# Antibody Fv variants against a bacterial PRD domain-containing protein

Target, a bacterial PRD domain-containing protein: MKAVSVVTIKKELKHRSSEELLELCLRLSKFKKENKELLTYLLFESHDETGYIETVKAEIDEQFQTINTNSYFYIKKSVRKILRNIKKYARYSLKKETEVELLLHFCTALKDFEPSIFKNITLNNIYDRQIIAIKKIVSNLHEDLQYDYNLILEELEEVSYNSKIFKL

Starting Fv (heavy chain H: and light chain L:, each numbered sequentially): VH: QVQLVQSGAEVKKPGASVKVSCKAFGYISKYYLIHWVRQAPGQGLEWVGWILMRSGKTNYAQKFQGRVTMTRDTSISTAYMELSRLRSDDTAVYYCARSILGYYYLDIWGQGTMVTVSS VL: DIQMTQSPSSVSASVGDRVTIACRASESILAYLNWYQQRPGKAPQLLIYASKILQSGVPSRFSGSGSGTDFTLTINSLQPEDFATYYCQQLMLSGSTFGGGTKLEIK

Structure prediction before any mutation:
């Protein structure tokens, strides 16, 4: 079965009653966990973006605490899962500053992680790629936000550079 | 457990300078700031500025620009605040407090250092 | 500079009372608004950050709310140990400002 365009969906939804729209939203929320999570954000979190960000940061910290550190194989698998979750949580908001905040938090947690992620080329590359992605987003933000984020980025970049120098 | 321990009380004359220290103990992320906050007797809290411990970058409240200098010694996890050309209205308790980089709150405070400026 | 105005400047209340303290920013701020408790002769302690999130170890009778310019701290069922001065603060790396404080006295 082929899905119709979003434009077509919009036209049809405009003709539905409030009760019909409620039933459609409930059906969507029951269909997938991510749909329920998005609706939860839109209804209960979108009015307090900073609170959403801090709640997600706490969850990210919990996920890092539970990583199996017996080998870099397990660490890499867990870190990639955490990054996927972060991108999902950022996508619910669609605000670029939320994406920056969550990715900066991810990089901060990685730089402090034991055993050092800078001893593993894959993890180091994940870190460096996120720094590059964050810088691109920050350059397009309001100048008030750029000041704070650029200070954090400068600190995080120095960690990566120094780690590569001393890795040998 | 993280603790901030400050240097002892100081008595100074107008026109002098004072340098207060703040030493961090316990497990510390390398990526934190030390803020300085003062409180005159019977008055509220006043933000003086911060220093980034890793880089040594600083930001001072406009009121203190030109009179305050913040430095650090990373080898002993110590931050310093120096206030020059002291006046009687600089009499206050000076607190240091920590924020972790990327977080926007002061979760650990030093015990405070009383600085008295009198003739 | 963003100015933070707290009200009331002082309040007297009895154990068990509900107390609400207001903090208003001179312009709309991000919800990087913090609340601190300072007991007489002691350093301030973080109570609430990001306008509503309780610091670890803070009793659930404390709550925070608000966004934009208007923020509140509420103490539900005041206890004797809650005698203190309360400060709001906006904090960014570009600068920070504290409110004037609210002294809470127990009748």
């Amino acid at each position: 079965m082929k899905a119709v365009s979003v434009v077509t969906i919009k036209k049809e939804l405009k003709h539905r009653s409030s009760e019909e729209l409620l039933e459609l939203c409930l059906r969507l929320s029951k269909f997938k966990k991510e749909n329920k999570e998005l609706l939860t954000y839109l209804l209960f979190e979108s009015h307090d973006e900073t609170g959403y960000i801090e709640t997600v940061k706490a969850e990210i910290d919990e996920q890092f605490q539970t990583i199996n550190t017996n080998s870099y194989f397990y660490i890499k698998k867990s870190v990639r899962k955490i990054l996927r979750n972060i991108k999902k949580y950022a996508r619910y908001s669609l605000k670029k500053e939320t994406e920056v905040e969550l990715l900066l938090h991810f990089c901060t947690a990685l730089k402090d992680f034991e055993p050092s992620i800078f001893k593993n080329i894959t993890l180091n590359n994940i870190y460096d790629r996120q720094i590059i992605a964050i810088k691109k987003i920050v350059s397009n933000l309001h100048e008030d936000l750029q000041y704070d984020y650029n200070l954090i980025l400068e600190e995080l970049e120095e960690v990566s550079y120094n780690s590569k120098i001393f890795k040998l | 457990q993280v603790q901030l321990v400050q240097s002892g009380a100081e008595v100074k004359k107008p026109g002098a300078s004072v340098k207060v220290s703040c030493k961090a103990f316990g497990y510390i992320s390398k990526y934190y700031l030390i803020h300085w906050v003062r409180q005159a007797p019977g008055q509220g809290l006043e933000w003086v500025g911060w220093i980034l411990m890793r880089s040594g970058k600083t930001n001072y409240a406009q009121k203190f620009q030109g009179r305050v200098t913040m430095t650090r010694d990373t080898s002993i996890s110590t931050a310093y605040m120096e206030l020059s050309r002291l006046r009687s209205d600089d009499t206050a308790v000076y607190y240091c407090a920590r924020s972790i980089l990327g977080y926007y709150y002061l979760d650990i405070w030093g015990q405070g250092t009383m600085v008295t400026v009198s003739s | 500079d963003i100015q933070m105005t707290q009200s009331p400047s002082s309040v007297s209340a009895s154990v068990g009372d509900r107390v609400t303290i207001a903090c208003r920013a001179s312009e709309s701020i991000l919800a990087y608004l913090n609340w601190y408790q300072q007991r007489p002769g002691k350093a301030p302690q973080l109570l609430i950050y990001a306008s509503k999130i309780l610091q670890s170890g803070v009793p659930s009778r404390f709550s925070g709310s608000g966004s934009g310019t208007d923020f509140t701290l509420t103490i539900n069922s005041l206890q004797p140990e809650d005698f203190a001065t309360y400060y709001c603060q906006q904090l960014m790396l570009s600068g920070s400002t504290f409110g004037g404080g609210t002294k809470l006295e127990i009748k």

All structures and binding effects here were predicted by computation, and none was measured.

## Step 1: threonine in place of H:Tyr31, lysine in place of L:Leu30

Together, threonine at H:31 and lysine at L:30 were predicted to favor binding over the starting design. In CDR-H1, the tyrosine had rested against target Lys111, Asp112 and Val159, whereas the smaller threonine hydrogen-bonded to Lys111. In CDR-L1, a leucine that had only grazed target Leu145 gave way to a salt bridge with Glu97. Either polar contact may have helped, and the double variant became the incumbent.

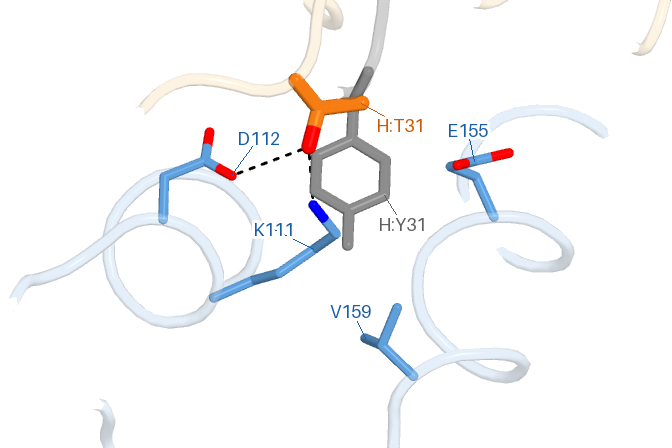
Threonine (orange) in place of H:Tyr31 (gray), with target Lys111, Asp112, Glu155 and Val159 in blue. Here and below, any dashes link polar atoms that lie close in one sampled model; some don't hold up in repeat predictions, and the text doesn't count them.

## Step 2: arginine in place of both H:Tyr104 and L:Lys52

With arginines at H:104 and L:52, the complex showed improved predicted binding. H:Tyr104, in CDR-H3, had scarcely reached target Asp148 and Ile152. Arginine formed a salt bridge with target Glu101, despite the nearby positive charge of target Lys57, while L:Tyr32 lost its hydrogen bond to that glutamate. L:Arg52 kept the lysine's salt bridge to target Asp48 and added packing against it. Both mutations were carried forward, their contributions unseparated.

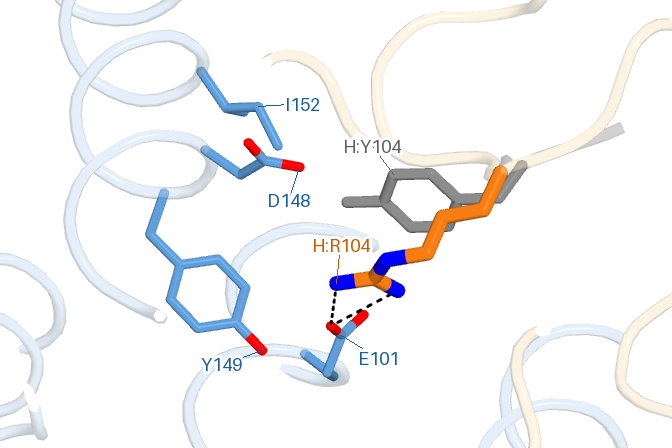
Arginine in place of H:Tyr104, with target Glu101, Asp148, Tyr149 and Ile152.

## Step 3: threonine in place of H:Gly102

The H:Thr102 variant was predicted to bind tighter than the incumbent. Glycine had made only marginal contact from this CDR-H3 position. Threonine nestled against target Leu104, His105 and Ile152, hydrogen-bonded to His105, and made a backbone hydrogen bond to target Lys57. Its methyl and hydroxyl groups probably suited a partly nonpolar, partly polar space that glycine had left empty. This variant became the incumbent.

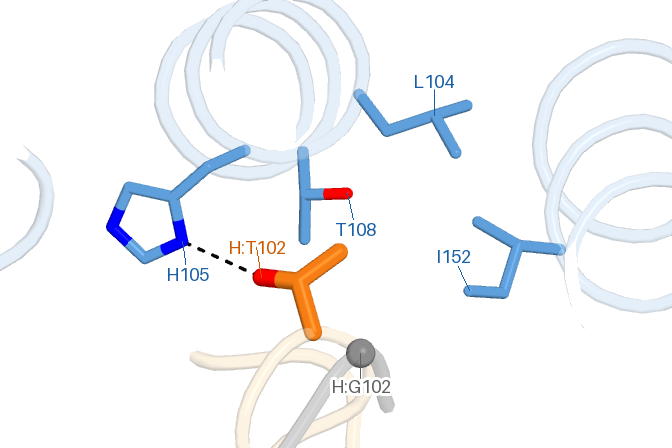
Threonine in place of H:Gly102, with target Leu104, His105, Thr108 and Ile152.

## Step 4: aspartate in place of H:Leu52, lysine in place of H:Ser55

With aspartate at H:52 and lysine at H:55, the Fv ended up binding worse in the prediction. Both original CDR-H2 residues had engaged target Glu155, leucine by packing and serine by a hydrogen bond. Lysine lay along Glu155 and bonded to the backbone of Glu154 and Glu157, but aspartate brought a negative charge close to Glu155, a plausible source of repulsion. H:Trp50, H:Leu101 and H:Thr102 also lost packing. Neither mutation was kept.

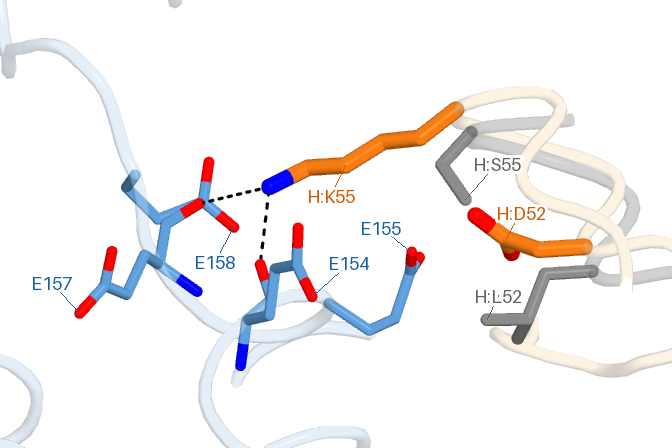
Aspartate in place of H:Leu52 and lysine in place of H:Ser55, with target Glu154, Glu155, Glu157 and Glu158.

## Step 5: phenylalanine in place of H:Thr31, tyrosine in place of H:Arg104

Phenylalanine at H:31 with tyrosine at H:104 had a neutral influence on predicted binding. Phenylalanine traded threonine's hydrogen bonds to target Lys111 and Asp112 for packing against those residues, Thr108 and Leu156. Tyrosine replaced the salt bridge to target Glu101 with a hydrogen bond and packing. The new contacts may have roughly compensated for the old, and the incumbent stayed.

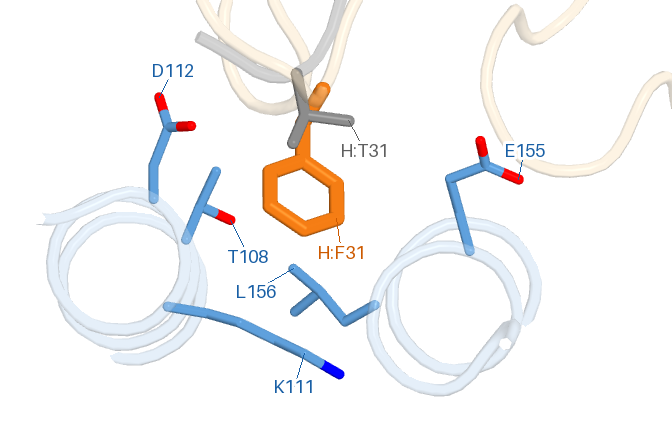
Phenylalanine in place of H:Thr31, with target Thr108, Lys111, Asp112 and Leu156.

## Step 6: phenylalanine in place of L:Leu93

Following the mutation to L:Phe93, the complex showed impaired predicted binding. The ring met the same target residues as the CDR-L3 leucine, Asp148, Leu151 and Ile152, but the backbone hydrogen bond to Asp148 disappeared. Neighboring L:Ser94 also lost its packing against target Tyr147. The bulkier side chain may have shifted the loop, and leucine was retained.

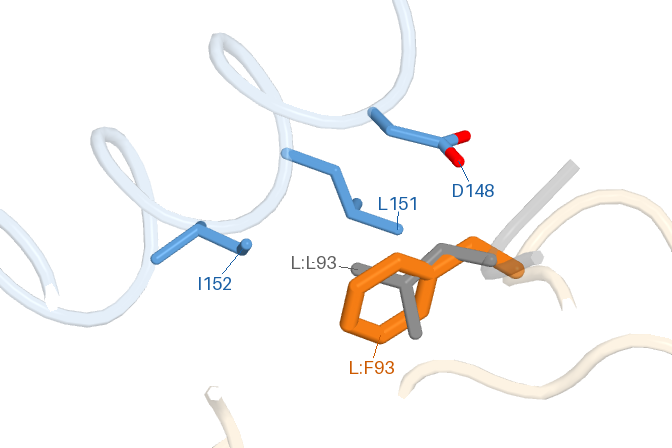
Phenylalanine in place of L:Leu93, with target Asp148, Leu151 and Ile152.

## Step 7: glutamate in place of H:Leu52

The H:Glu52 variant was predicted to bind more weakly than the incumbent and was dropped. Where leucine had leaned on target Glu155, glutamate set one carboxylate near another, and H:Ser55 lost its hydrogen bond to Glu155. Made alone, this mutation suggested that an acid suited the position poorly, through repulsion, loss of leucine's packing, or both.

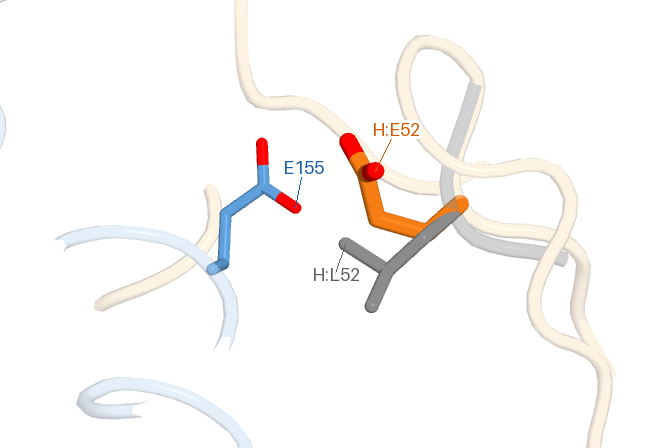
Glutamate in place of H:Leu52, with target Glu155.

## Step 8: tyrosine in place of H:Arg54, methionine in place of H:Leu101

With tyrosine at H:54 and methionine at H:101, the Fv was expected to bind about as well as before. Tyrosine removed a positive charge near target Lys111, kept contact with Val159, and added packing against Glu158 and a hydrogen bond to Asn162. Methionine, also nonpolar, preserved leucine's contacts with target Ile152 and Glu155 while exchanging Thr108 for Leu156. The added contacts brought no evident advantage, and the incumbent stood.

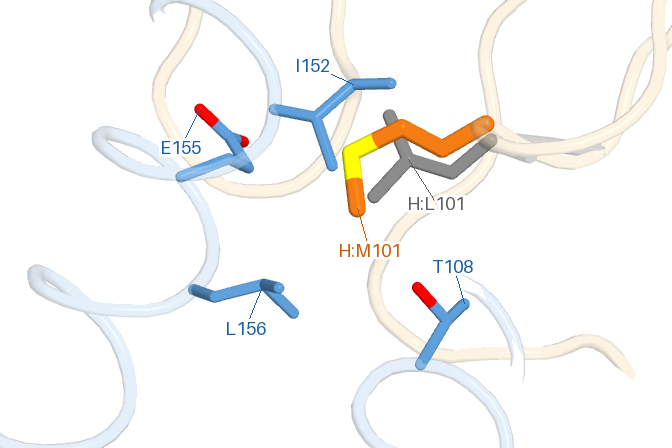
Methionine in place of H:Leu101, with target Thr108, Ile152, Glu155 and Leu156.

## Step 9: tyrosine in place of H:Lys57, leucine in place of L:Arg52

Tyrosine at H:57 with leucine at L:52 strongly disfavored predicted binding. H:Lys57 had lain against target Leu151 and formed a salt bridge with Glu154, while L:Arg52 had paired with target Asp48. The variant could not be placed reliably on the target, so its contacts were unknown. Losing both charge pairs was a likely cause, though neither mutation could be blamed individually. Both were discarded.

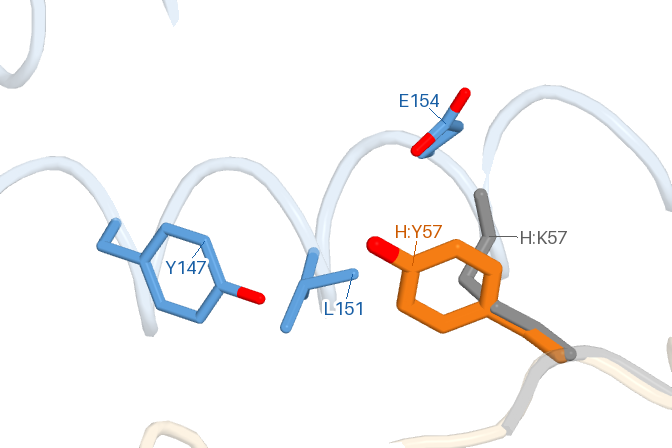
Tyrosine in place of H:Lys57, overlaid on the incumbent's pose, with target Tyr147, Leu151 and Glu154.

## Step 10: glycine in place of H:Leu52, threonine in place of L:Arg52

After the mutations to H:Gly52 and L:Thr52, the complex showed poorer computed binding. Glycine hardly reached target Glu155, and threonine, short and uncharged, only brushed target Asp48, with no salt bridge. H:Trp50, H:Thr102 and L:Leu93 lost packing as well. Both replacements seemed too small to maintain the original contacts, and neither was kept.

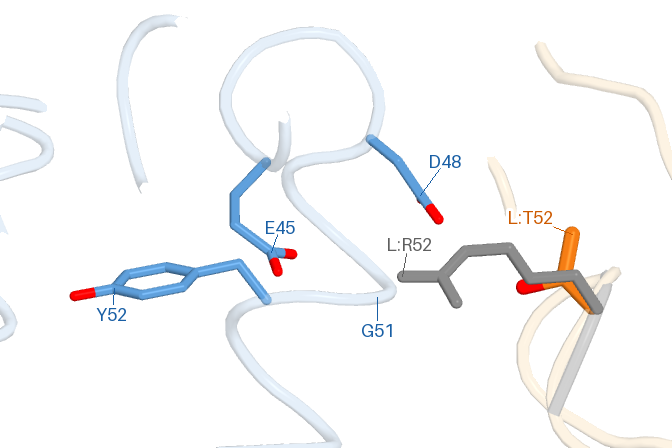
Threonine in place of L:Arg52, with target Glu45, Asp48, Gly51 and Tyr52.

## Step 11: glycine in place of H:Ser55, tryptophan in place of H:Tyr103

The variant carrying H:Gly55 and H:Trp103 was modelled as a weaker binder than the incumbent. Glycine gave up serine's hydrogen bond to target Glu155. Tyrosine had sat against target Lys57 and His105 and hydrogen-bonded to Asp61, whereas the larger tryptophan merely skimmed His105. Either missing hydroxyl, or a poor fit of the larger ring, could have been responsible. The incumbent remained.

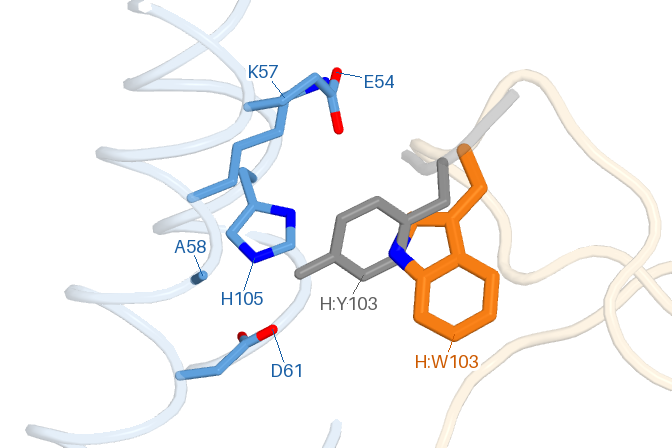
Tryptophan in place of H:Tyr103, with target Lys57, Asp61 and His105.

## Step 12: arginine in place of H:Leu101, tyrosine in place of H:Arg104

With arginine at H:101 and tyrosine at H:104, the Fv ended up with far worse predicted binding. H:Arg101 touched target Leu151 and Ile152 but lost leucine's contacts with Thr108 and Glu155, and found no salt bridge. H:Tyr104 again hydrogen-bonded to target Glu101, while H:Trp50, H:Ser55 and H:Thr102 lost contacts. Because that tyrosine had been tolerated in step 5, an unpaired charge among nonpolar residues seemed the likelier cause, although H:Arg101 was not tested alone. The pair was rejected.

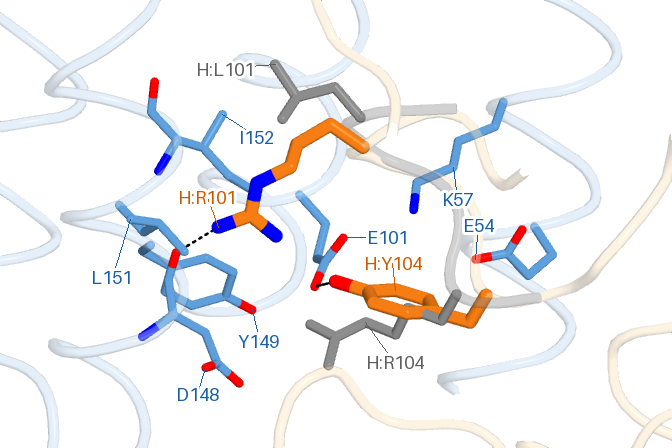
Arginine in place of H:Leu101 and tyrosine in place of H:Arg104, with target Glu101, Leu151 and Ile152.

## Step 13: arginine in place of H:Lys30, histidine in place of H:Tyr103

Arginine at H:30 with histidine at H:103 was predicted to disfavor binding. The lysine had been peripheral, and arginine made no lasting contact with the target. Histidine lost tyrosine's hydrogen bond to target Asp61 and its packing against target Lys57 and His105. As in step 11, tyrosine's shape and reach appeared hard to replace, though a second mutation again clouded the inference. Neither was adopted.

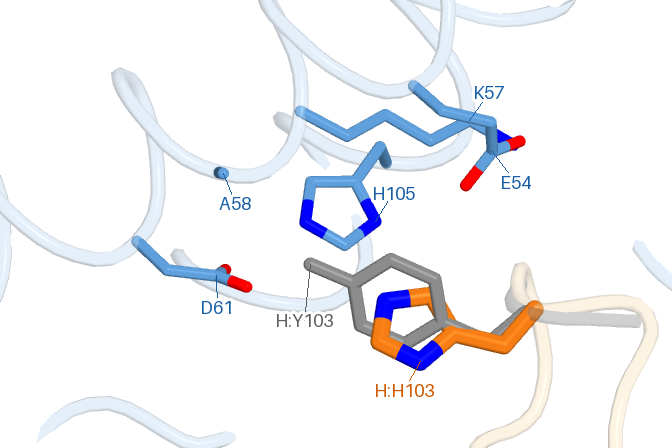
Histidine in place of H:Tyr103, with target Lys57, Asp61 and His105.

## Step 14: histidine in place of H:Ser29

Following the mutation to H:His29, the complex showed essentially unchanged predicted binding. Serine had lightly touched target Asp112. Histidine lay against Asp112 and Glu114, hydrogen-bonding to Glu114 and the backbone of Asp112. These richer contacts did not explain the neutral outcome, and serine was retained.

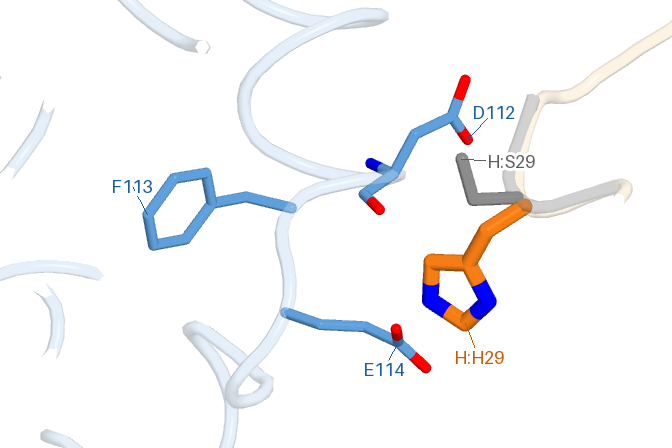
Histidine in place of H:Ser29, with target Asp112, Phe113 and Glu114.

## Step 15: phenylalanine in place of H:Thr31, glycine in place of L:Ala31

The variant with H:Phe31 and L:Gly31 was predicted to bind about the same as the incumbent. Phenylalanine again exchanged hydrogen bonds for packing around target Lys111 and Asp112, while H:Ser29 and H:Lys30 gained hydrogen bonds to Asp112, perhaps compensating. Glycine kept alanine's backbone hydrogen bond to target Thr50 but lost its packing there. Neither mutation was carried forward.

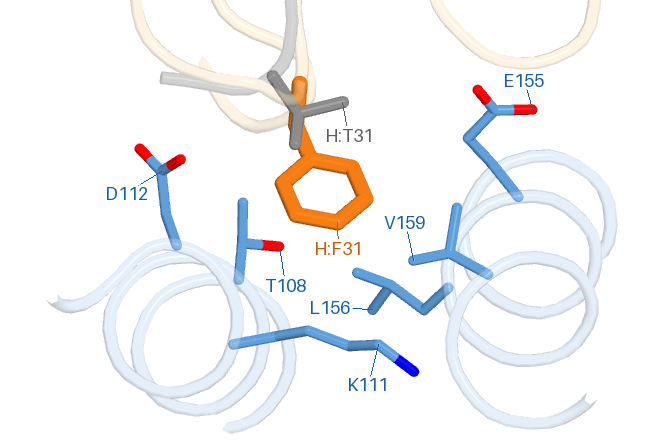
Phenylalanine in place of H:Thr31, with target Thr108, Lys111, Asp112 and Leu156.

## Step 16: methionine in place of L:Ser94

As for methionine at L:94, the Fv was computed to bind about as well as before. Both residues rested on target Tyr147 and made a backbone hydrogen bond to Asp148. That bond required no particular side chain, which probably explained the tolerance. The incumbent was kept.

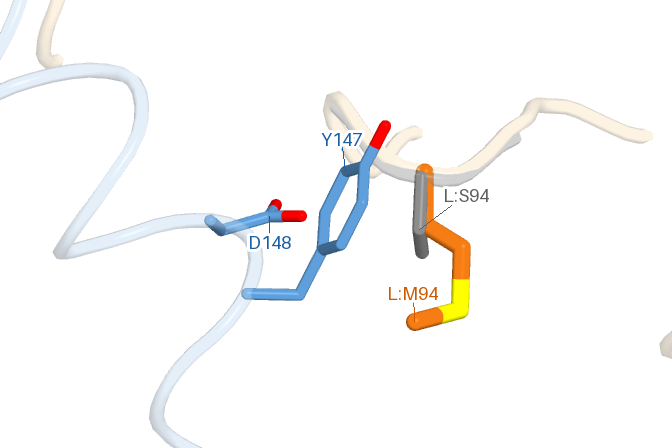
Methionine in place of L:Ser94, with target Tyr147 and Asp148.

## The resulting design

The best design was the variant from step 3, carrying H:Thr31, H:Thr102, H:Arg104, L:Lys30 and L:Arg52. It was predicted to bind far better than the starting Fv, with a confidently modelled interface.

Its sequence: VH: QVQLVQSGAEVKKPGASVKVSCKAFGYISKTYLIHWVRQAPGQGLEWVGWILMRSGKTNYAQKFQGRVTMTRDTSISTAYMELSRLRSDDTAVYYCARSILTYRYLDIWGQGTMVTVSS VL: DIQMTQSPSSVSASVGDRVTIACRASESIKAYLNWYQQRPGKAPQLLIYASRILQSGVPSRFSGSGSGTDFTLTINSLQPEDFATYYCQQLMLSGSTFGGGTKLEIK

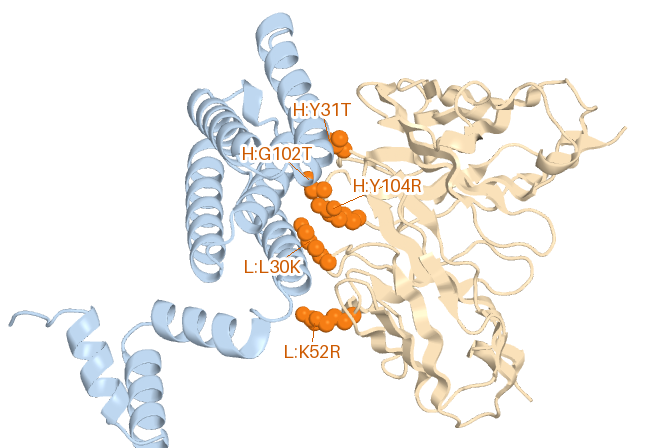
The whole final complex, with the target pale blue, the binder pale orange and side chains that differ from the start as orange spheres.

## What the predictions favored

Against this largely helical, acidic surface, the predictions favored close packing in CDR-H3. The clearest evidence was for threonine at H:102, beside target Leu104, His105 and Ile152. Paired mutations pointed to leucine or methionine at H:101 and to tyrosine at H:103, within reach of target Asp61. Elsewhere, leucine was preferred at H:52, against target Glu155, and at L:93, against target Asp148, Leu151 and Ile152.

Positive side chains appeared useful where they had an acidic partner: L:Lys30 with target Glu97, L:Arg52 with target Asp48, and H:Lys57 with target Glu154, although none was tested alone. H:104 engaged target Glu101 as either arginine or tyrosine, and H:29, H:31, H:54, L:31 and L:94 also tolerated alternatives.

The predictions argued against an acid at H:52 and phenylalanine at L:93 and, less directly, against arginine at H:101 or other rings at H:103. Removing the positive charges at H:57 and L:52 together was especially costly.